Shaping a minibinder against a DUF177 domain-containing protein

The surface covered by the binder consisted of an acidic helix, the loop that followed it, and a neighbouring loop and strand. It belonged to our target, a DUF177 domain-containing protein, and the binder was a 69-residue miniprotein of three helices. Nothing was measured at the bench: every structure and every effect on binding was a model's prediction.

Target sequence: MKIPFSKINTKEYPFKLNLENIIFEGNLVKINPKLVKINAIMQGFIYRPCDSCGTELELEIKENLELFASDGIFKDEANELSNTIEFFDGHIDLIEVAISELEAYLSDYFYCINCNN

Starting binder: NSADLFEIAEEFRKEVREKVKHVKNEEEIMDLLEEVLKEIEENYDGFAQIVLKQILKKILKKKLERLNQ

Here is the predicted structure of the unmutated complex.
Amino acid sequence: MKIPFSKINTKEYPFKLNLENIIFEGNLVKINPKLVKINAIMQGFIYRPCDSCGTELELEIKENLELFASDGIFKDEANELSNTIEFFDGHIDLIEVAISELEAYLSDYFYCINCNN
Amino acid sequence: NSADLFEIAEEFRKEVREKVKHVKNEEEIMDLLEEVLKEIEENYDGFAQIVLKQILKKILKKKLERLNQ
Repeated sequence: MKIPFSKINTKEYPFKLNLENIIFEGNLVKINPKLVKINAIMQGFIYRPCDSCGTELELEIKENLELFASDGIFKDEANELSNTIEFFDGHIDLIEVAISELEAYLSDYFYCINCNN
Repeated sequence: NSADLFEIAEEFRKEVREKVKHVKNEEEIMDLLEEVLKEIEENYDGFAQIVLKQILKKILKKKLERLNQ
């Protein structure tokens, strides 16, 4: 799902994505000529191995997301850890946003009941 | 393809997790950020670059939060 930067203005642009058992739903809002703010909820389930014993566990996800999409290069010298994704073809790829945020969420450790003390 | 990307992401998480174990302060976080961002930009492009950068920033931001507690 690619949305042209030129179609996004100061009025909320709604979106909804389904990635298997995960729903990404929210809106896009133009902040300035270069930046679009993404407000979303990532909600659903994913199956992954326990980080201790490897037993498959059902991980329930319900996360509020706030990030930015940049039309071209974006440099924030005051916050180098800012959550901004650069695009270079004049479009925001919401599938790429959703997958990258899910993979970042999975950077934490998750344990099954037997390993979770 | 996407299957390869998920495997790349998993290996990258393990690598960054190992590197942050011994980080002691914000200066070292920013040095690691610069080092690993350069590696990502040299070895990956497109969607893979986006995914790995978001993983890196999440891990480092969480480490910074723990150091400030």

At the outset, the binder's third helix lay along the target helix, from Phe47 beside target Glu96 and Ile99 to Lys62 beside target Asp108. Between them, binder Gln54 hydrogen-bonded to target Asn83 and Glu101. Phe6, Arg13 and Arg17 of the binder's first helix met the target between Glu103 and Tyr109, while its second helix rested against target Glu80 and Leu81.

A script chose the swaps. Each variant was made from the best design up to that point, which we will call the working design, and was judged against it.

1. K58R was predicted to be beneficial for binding, relative to the starting design. In the binder's third helix, Lys58 had rested against target Ala104. Arginine kept that contact, reached target Tyr105 and formed a salt bridge with Asp108, plausibly helped by its longer reach and broad charged tip. Elsewhere, binder Arg13 gained a hydrogen bond to target Ser107, and binder Arg17 a salt bridge to target Asp51. This variant became the working design.

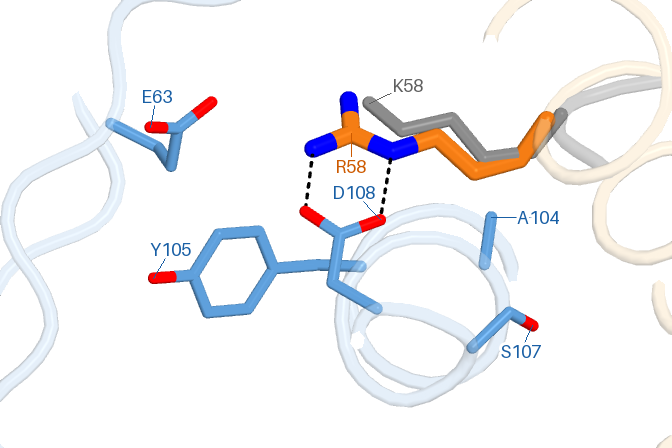
K58R is shown with the old side chain in gray, the new one in orange, and target residues including Ala104, Tyr105 and Asp108 in blue. Here and below, any dashes link polar atoms that lie close in one sampled model; the discussion ignores those that don't recur across predictions.

2. Our model suggested that L60M made little difference to recognition of the target. Leu60, in the binder's third helix, had leaned on target Leu81, whereas the more flexible methionine only grazed it. Loosening this hydrophobic contact apparently cost little, but with nothing gained, leucine stayed.

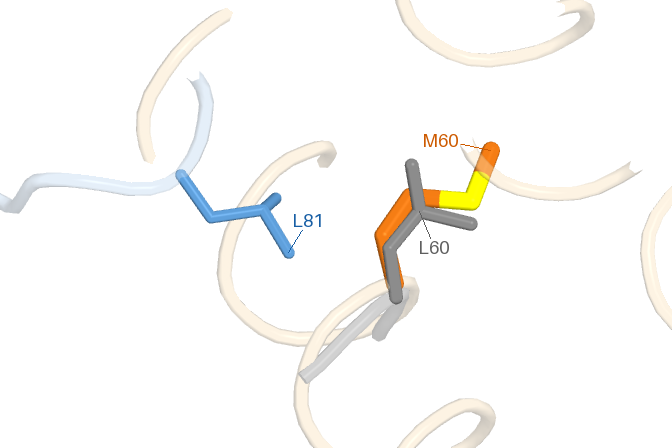
L60M is shown beside target Leu81.

3. With F6L, E10H and I55W in place, the modelled binder fell far short of the working design. In its first helix, Phe6 had covered target Ile99 and Glu103, and Glu10 had brushed target Arg48; neither replacement held a lasting contact. In its third helix, Ile55 had lain against target Glu103, while tryptophan hydrogen-bonded to that residue and touched Ser100. The binder also sat differently. Lost aromatic packing or added bulk could have been responsible, and all three swaps were dropped.

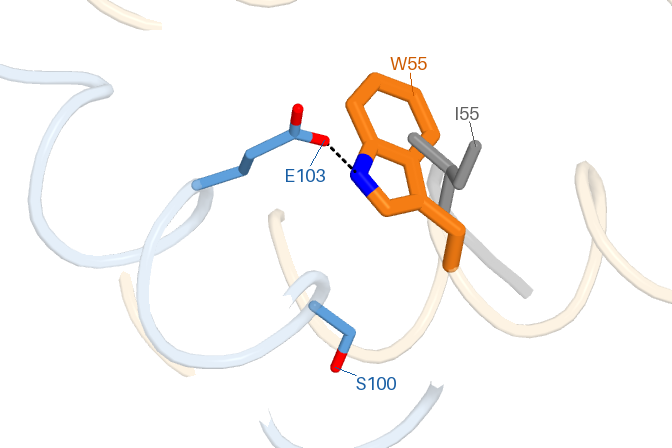
I55W is shown near target Ser100 and Glu103, with the old binder laid onto the new pose.

4. For F47N, I55W and K61N, the prediction was a probable impairment. All three lay in the binder's third helix. Asn47 gave up phenylalanine's contacts with target Glu96 and Ile99, and Trp55 again met target Ser100 and Glu103. Asn61 exchanged lysine's packing and backbone hydrogen bond at target Leu81 for a hydrogen bond to Asn83. Both variants containing Trp55 shifted position, which cast suspicion on its bulk, although it was never tested alone. None of these swaps was kept.

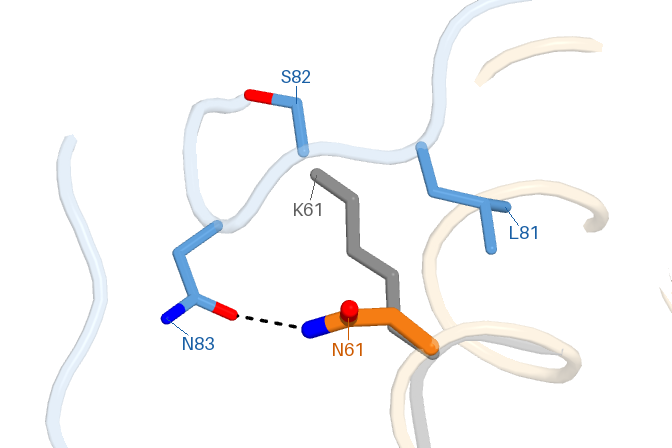
K61N is shown near target Leu81, Ser82 and Asn83, with the old binder laid onto the new pose.

5. E10K, K57E and R58K together were predicted to be highly detrimental to binding, and were discarded. The model could not place this variant reliably, so its contacts were unknown. Previously, binder Glu10 had lain near target Arg48, binder Lys57 had held target Leu81 and the Ser82 backbone, and binder Arg58 had paired with target Asp108. Reversing two charges while undoing the earlier gain may have disturbed several sites at once.

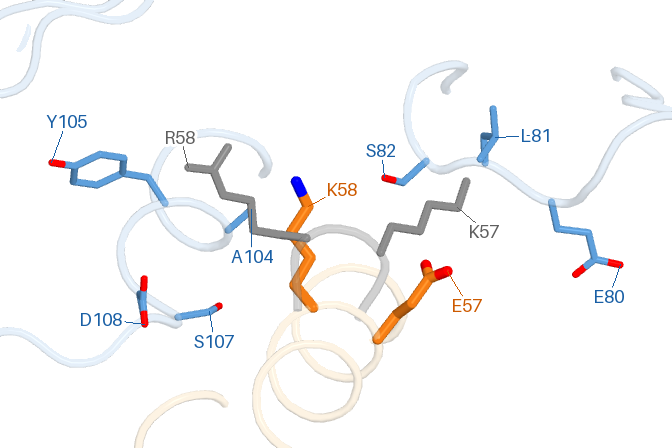
R58K and K57E are shown with target residues including Leu81, Ser82, Ala104 and Asp108.

6. Our model suggested that Q54K hindered recognition of the target. Midway along the binder's third helix, Gln54 had hydrogen-bonded to target Asn83 and Glu101 while nestling against Ile85 and Ser100. Lysine retained these partners, now forming a salt bridge with Glu101. Binder Arg58 gained a bond to the backbone of target Ala104, while binder Arg13 lost its bond to target Ser107. Perhaps the salt bridge could not repay the cost of taking a charge out of water. Glutamine stayed.

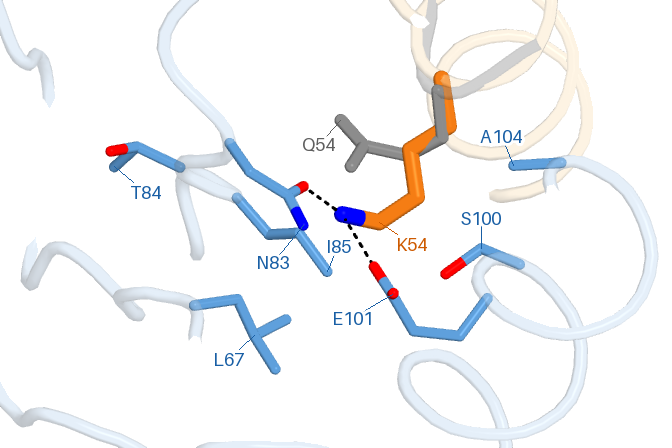
Q54K is shown among target residues including Asn83, Ile85, Ser100 and Glu101.

7. With Q54H in place, the binder was predicted to underperform the working design by a wide margin. Histidine hydrogen-bonded to target Asn83, Ser100 and Glu101 and touched Ala104, but lost glutamine's contact with Ile85. Binder Arg58 and Arg13 changed as they had with Q54K. The contacts alone did not explain so large a drop, though a rigid ring may have fitted poorly here. The swap was rejected.

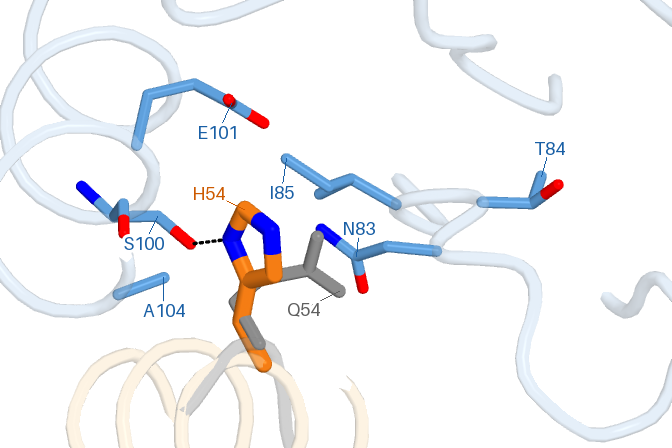
Q54H is shown among target residues including Asn83, Ser100, Glu101 and Ala104.

8. For E10Q, K57L and K61I, the computed verdict was a probable impairment, and a large one. No dependable arrangement of the complex emerged. Binder Lys57 and Lys61 had hydrogen-bonded to the backbone of target Ser82 and Leu81, respectively, which hydrocarbon side chains cannot do. That loss seemed a likelier cause than the change at peripheral binder Glu10, but the effects could not be separated. The working design stood.

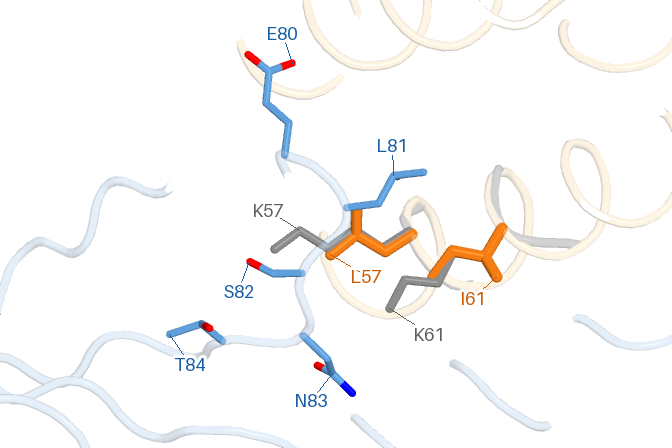
K57L and K61I are shown beside target Glu80 through Thr84, with the variant laid onto the earlier design's pose.

9. F47I was likely, according to the model, to be neutral for binding. Near the start of the binder's third helix, isoleucine lay against target Glu96 and Ile99, just as phenylalanine had. This patch therefore seemed to accept a hydrophobic side chain without an aromatic ring. Phe47 was retained.

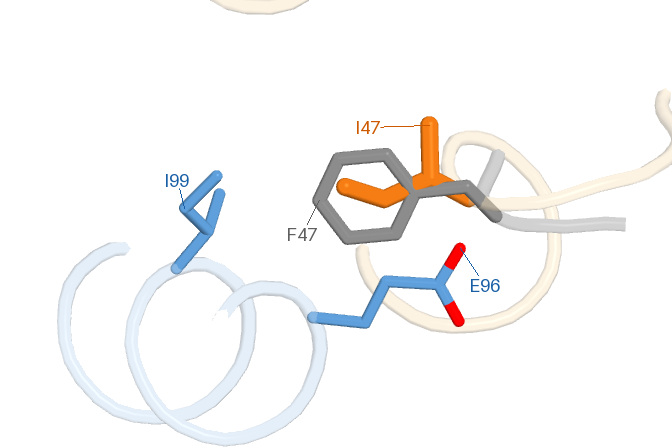
F47I is shown beside target Glu96 and Ile99.

10. Our model suggested that L64V left recognition essentially unchanged. Toward the end of the binder's third helix, both leucine and the shorter valine made only glancing contact with target Leu81, so there was presumably little to gain or lose. The swap was not carried forward.

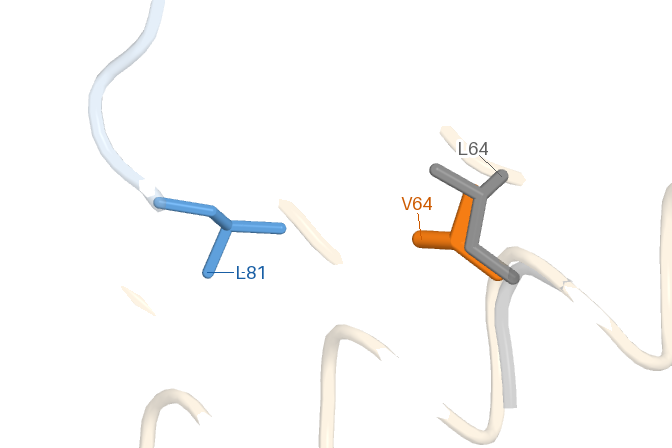
L64V is shown beside target Leu81.

11. With R58H in place, the modelled binder appeared to match the working design. Histidine kept the contact with target Ala104 and replaced arginine's salt bridge to Asp108 with a hydrogen bond. Contact with target Tyr105 disappeared, as did the bridge from binder Arg17 to target Asp51. Since lysine had done less well than arginine here, engaging Asp108 may have mattered more than simply carrying a positive charge. Arg58 stayed.

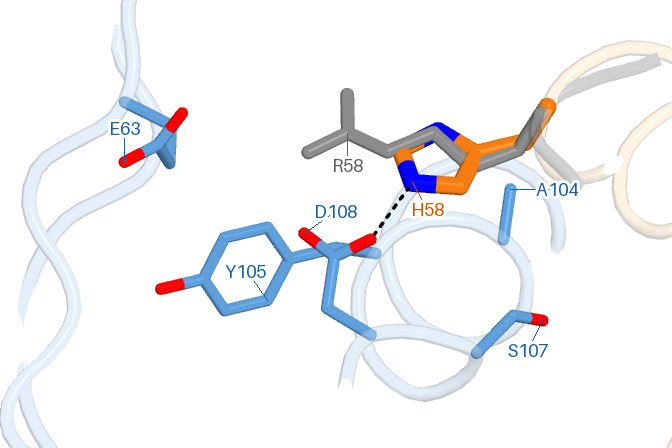
R58H is shown with target residues including Ala104, Tyr105 and Asp108.

12. For Q54Y, the prediction was a severe impairment. Tyrosine pressed against target Asn83, Ile85, Ser100, Glu101 and Ala104, keeping the hydrogen bond to Glu101 but losing the one to Asn83. Nearby, binder Val51 lost contact with target Ser100. As with histidine, we could infer that a ring was awkward in a site suited to a slender, neutral amide. Glutamine again remained.

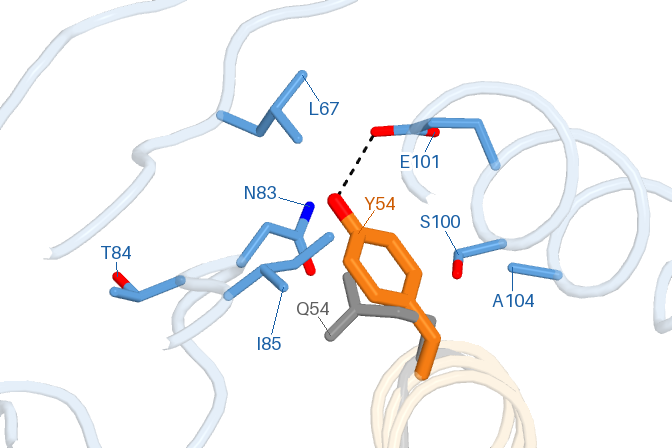
Q54Y is shown among target residues including Asn83, Ile85, Ser100 and Glu101.

13. R17E, F47W and R58G were expected to be strongly detrimental to binding, and were set aside. The model found no convincing placement, leaving only the old contacts to guide us. Glutamate at binder position 17 put a negative charge where arginine had paired with target Asp51. Binder Trp47 added bulk where phenylalanine had met target Glu96 and Ile99. Binder Gly58 had no side chain to reach target Asp108, and glycine also tends to weaken helices. Any of these could have contributed.

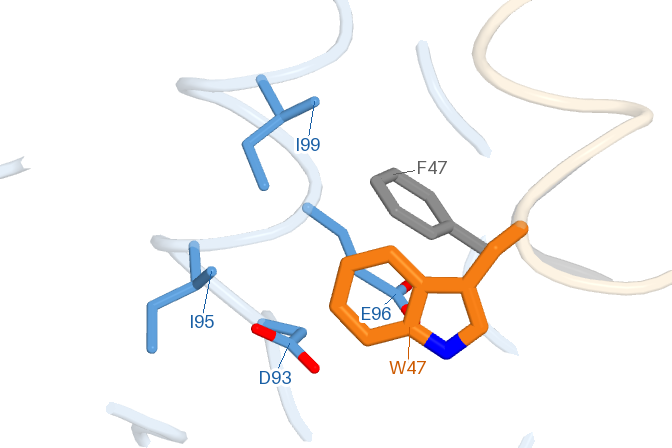
F47W is shown near target Asp93, Ile95, Glu96 and Ile99, with the variant laid onto the earlier design's pose.

14. Our model suggested that S2M enhanced recognition of the target. At the beginning of the binder's first helix, the small, polar Ser2 had made no persistent contact. Methionine reached target Ile99, probably extending the hydrophobic cover already supplied by binder Phe6 and Phe47. S2M joined K58R in the working design.

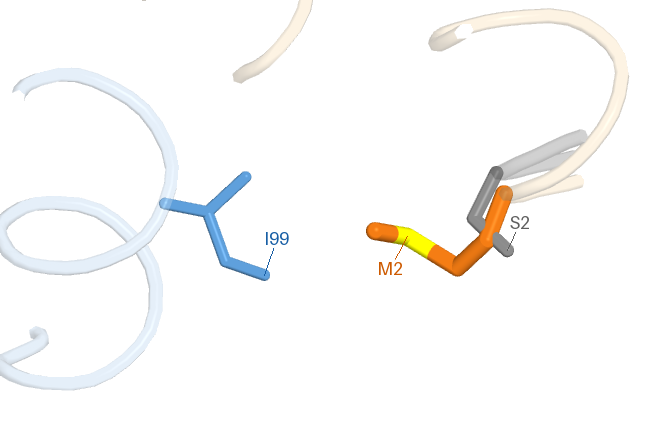
S2M is shown beside target Ile99.

15. With R58E in place, the binder was computed to lag far behind the working design. Glutamate still touched target Ala104 but lost arginine's contacts with Tyr105 and Asp108, and binder Arg13 lost its hydrogen bond to target Ser107. Repulsion from Asp108 was a natural explanation, consistent with the better showing of arginine and histidine, which both engaged it. Arg58 was kept.

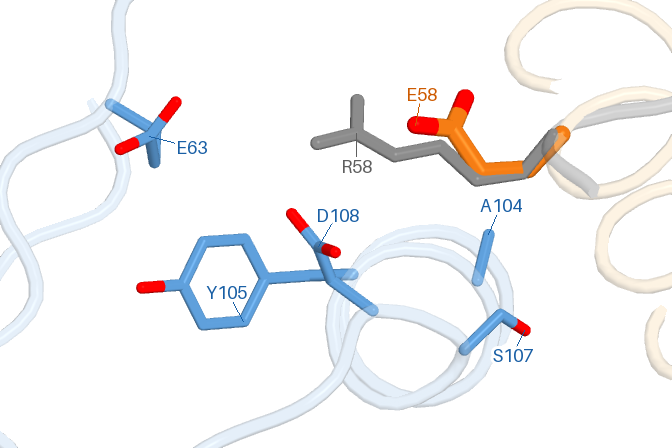
R58E is shown with target residues including Ala104, Tyr105 and Asp108.

16. For F47L, the prediction was a probable wash. Leucine stayed against target Glu96, but both it and binder Phe6 were now out of contact with target Ile99. Binder Arg58 gained a bond to the backbone of target Ala104, while binder Arg13 lost one to target Ser107. Position 47 again seemed tolerant of a smaller hydrophobic residue, and the working design was unchanged.

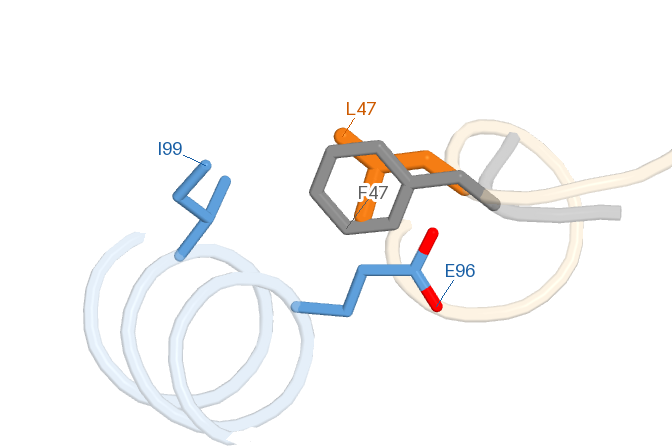
F47L is shown beside target Glu96 and Ile99.

17. R13V, E34R and I59R together were predicted to be beneficial for binding. In the binder's first helix, Val13 kept only a contact with target Ser107, giving up arginine's hydrogen bonds, its contact with Leu106 and its salt bridge to Glu103, but also removing a positive charge close to target Arg48. In the second helix, Arg34 formed a salt bridge with target Glu80, where glutamate had had no stable partner. In the third, Ile59 had simply rested on target Ser107, whereas arginine hydrogen-bonded to its side chain and backbone and paired with Asp108. Better charge matching was a plausible reason, though no single swap could take the credit. All three were kept.

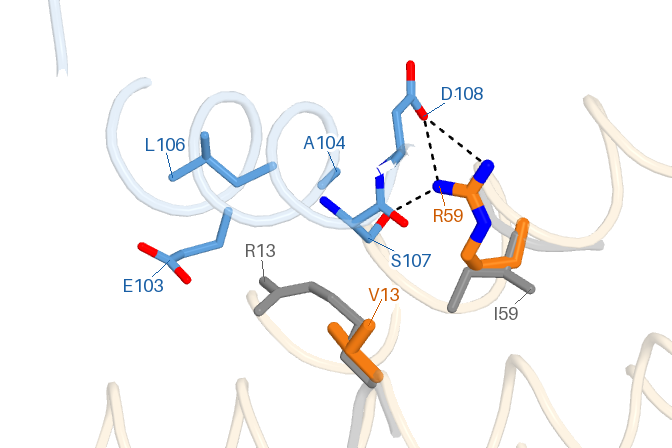
R13V and I59R are shown with target residues including Glu103, Leu106, Ser107 and Asp108.

The best design overall thus carried S2M, R13V, E34R, K58R and I59R. It was predicted to bind far better than the start, with a confidently modelled interface.

Final binder: NMADLFEIAEEFVKEVREKVKHVKNEEEIMDLLREVLKEIEENYDGFAQIVLKQILKRRLKKKLERLNQ

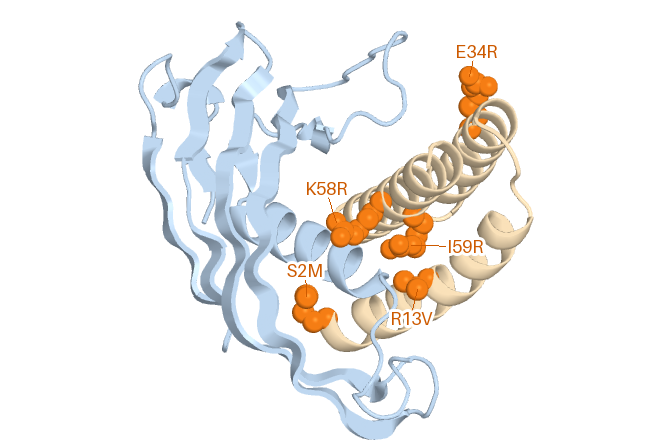
The whole final complex is shown with the target in pale blue, the binder in pale orange, and side chains that differ from the start as orange spheres.

So what did this target want from a binder? At the centre, the predictions favored glutamine at binder position 54, linking target Asn83 and Glu101. Around it, they favored arginines within reach of acidic groups: binder positions 58 and 59 at target Asp108, 34 at target Glu80, and 17 at target Asp51. Of these, only position 58 was tested alone, and histidine served about equally well there.

Over target Ile99, the predictions favored hydrophobic cover, with methionine at binder position 2 and phenylalanine, isoleucine or leucine nearby at 47. They also supported keeping binder Phe6 and Ile55 against the target helix, and binder Lys57 and Lys61 on the backbone of the target loop, although that evidence came from combined swaps. Binder positions 60 and 64 tolerated conservative changes.

The clearest things to avoid, according to the model, were lysine or a ring at binder position 54 and a negative charge at 58, with tryptophan at 55 also suspect. Extra contacts at position 54 brought no predicted benefit, and the gains came from keeping that glutamine and matching the chemistry around it.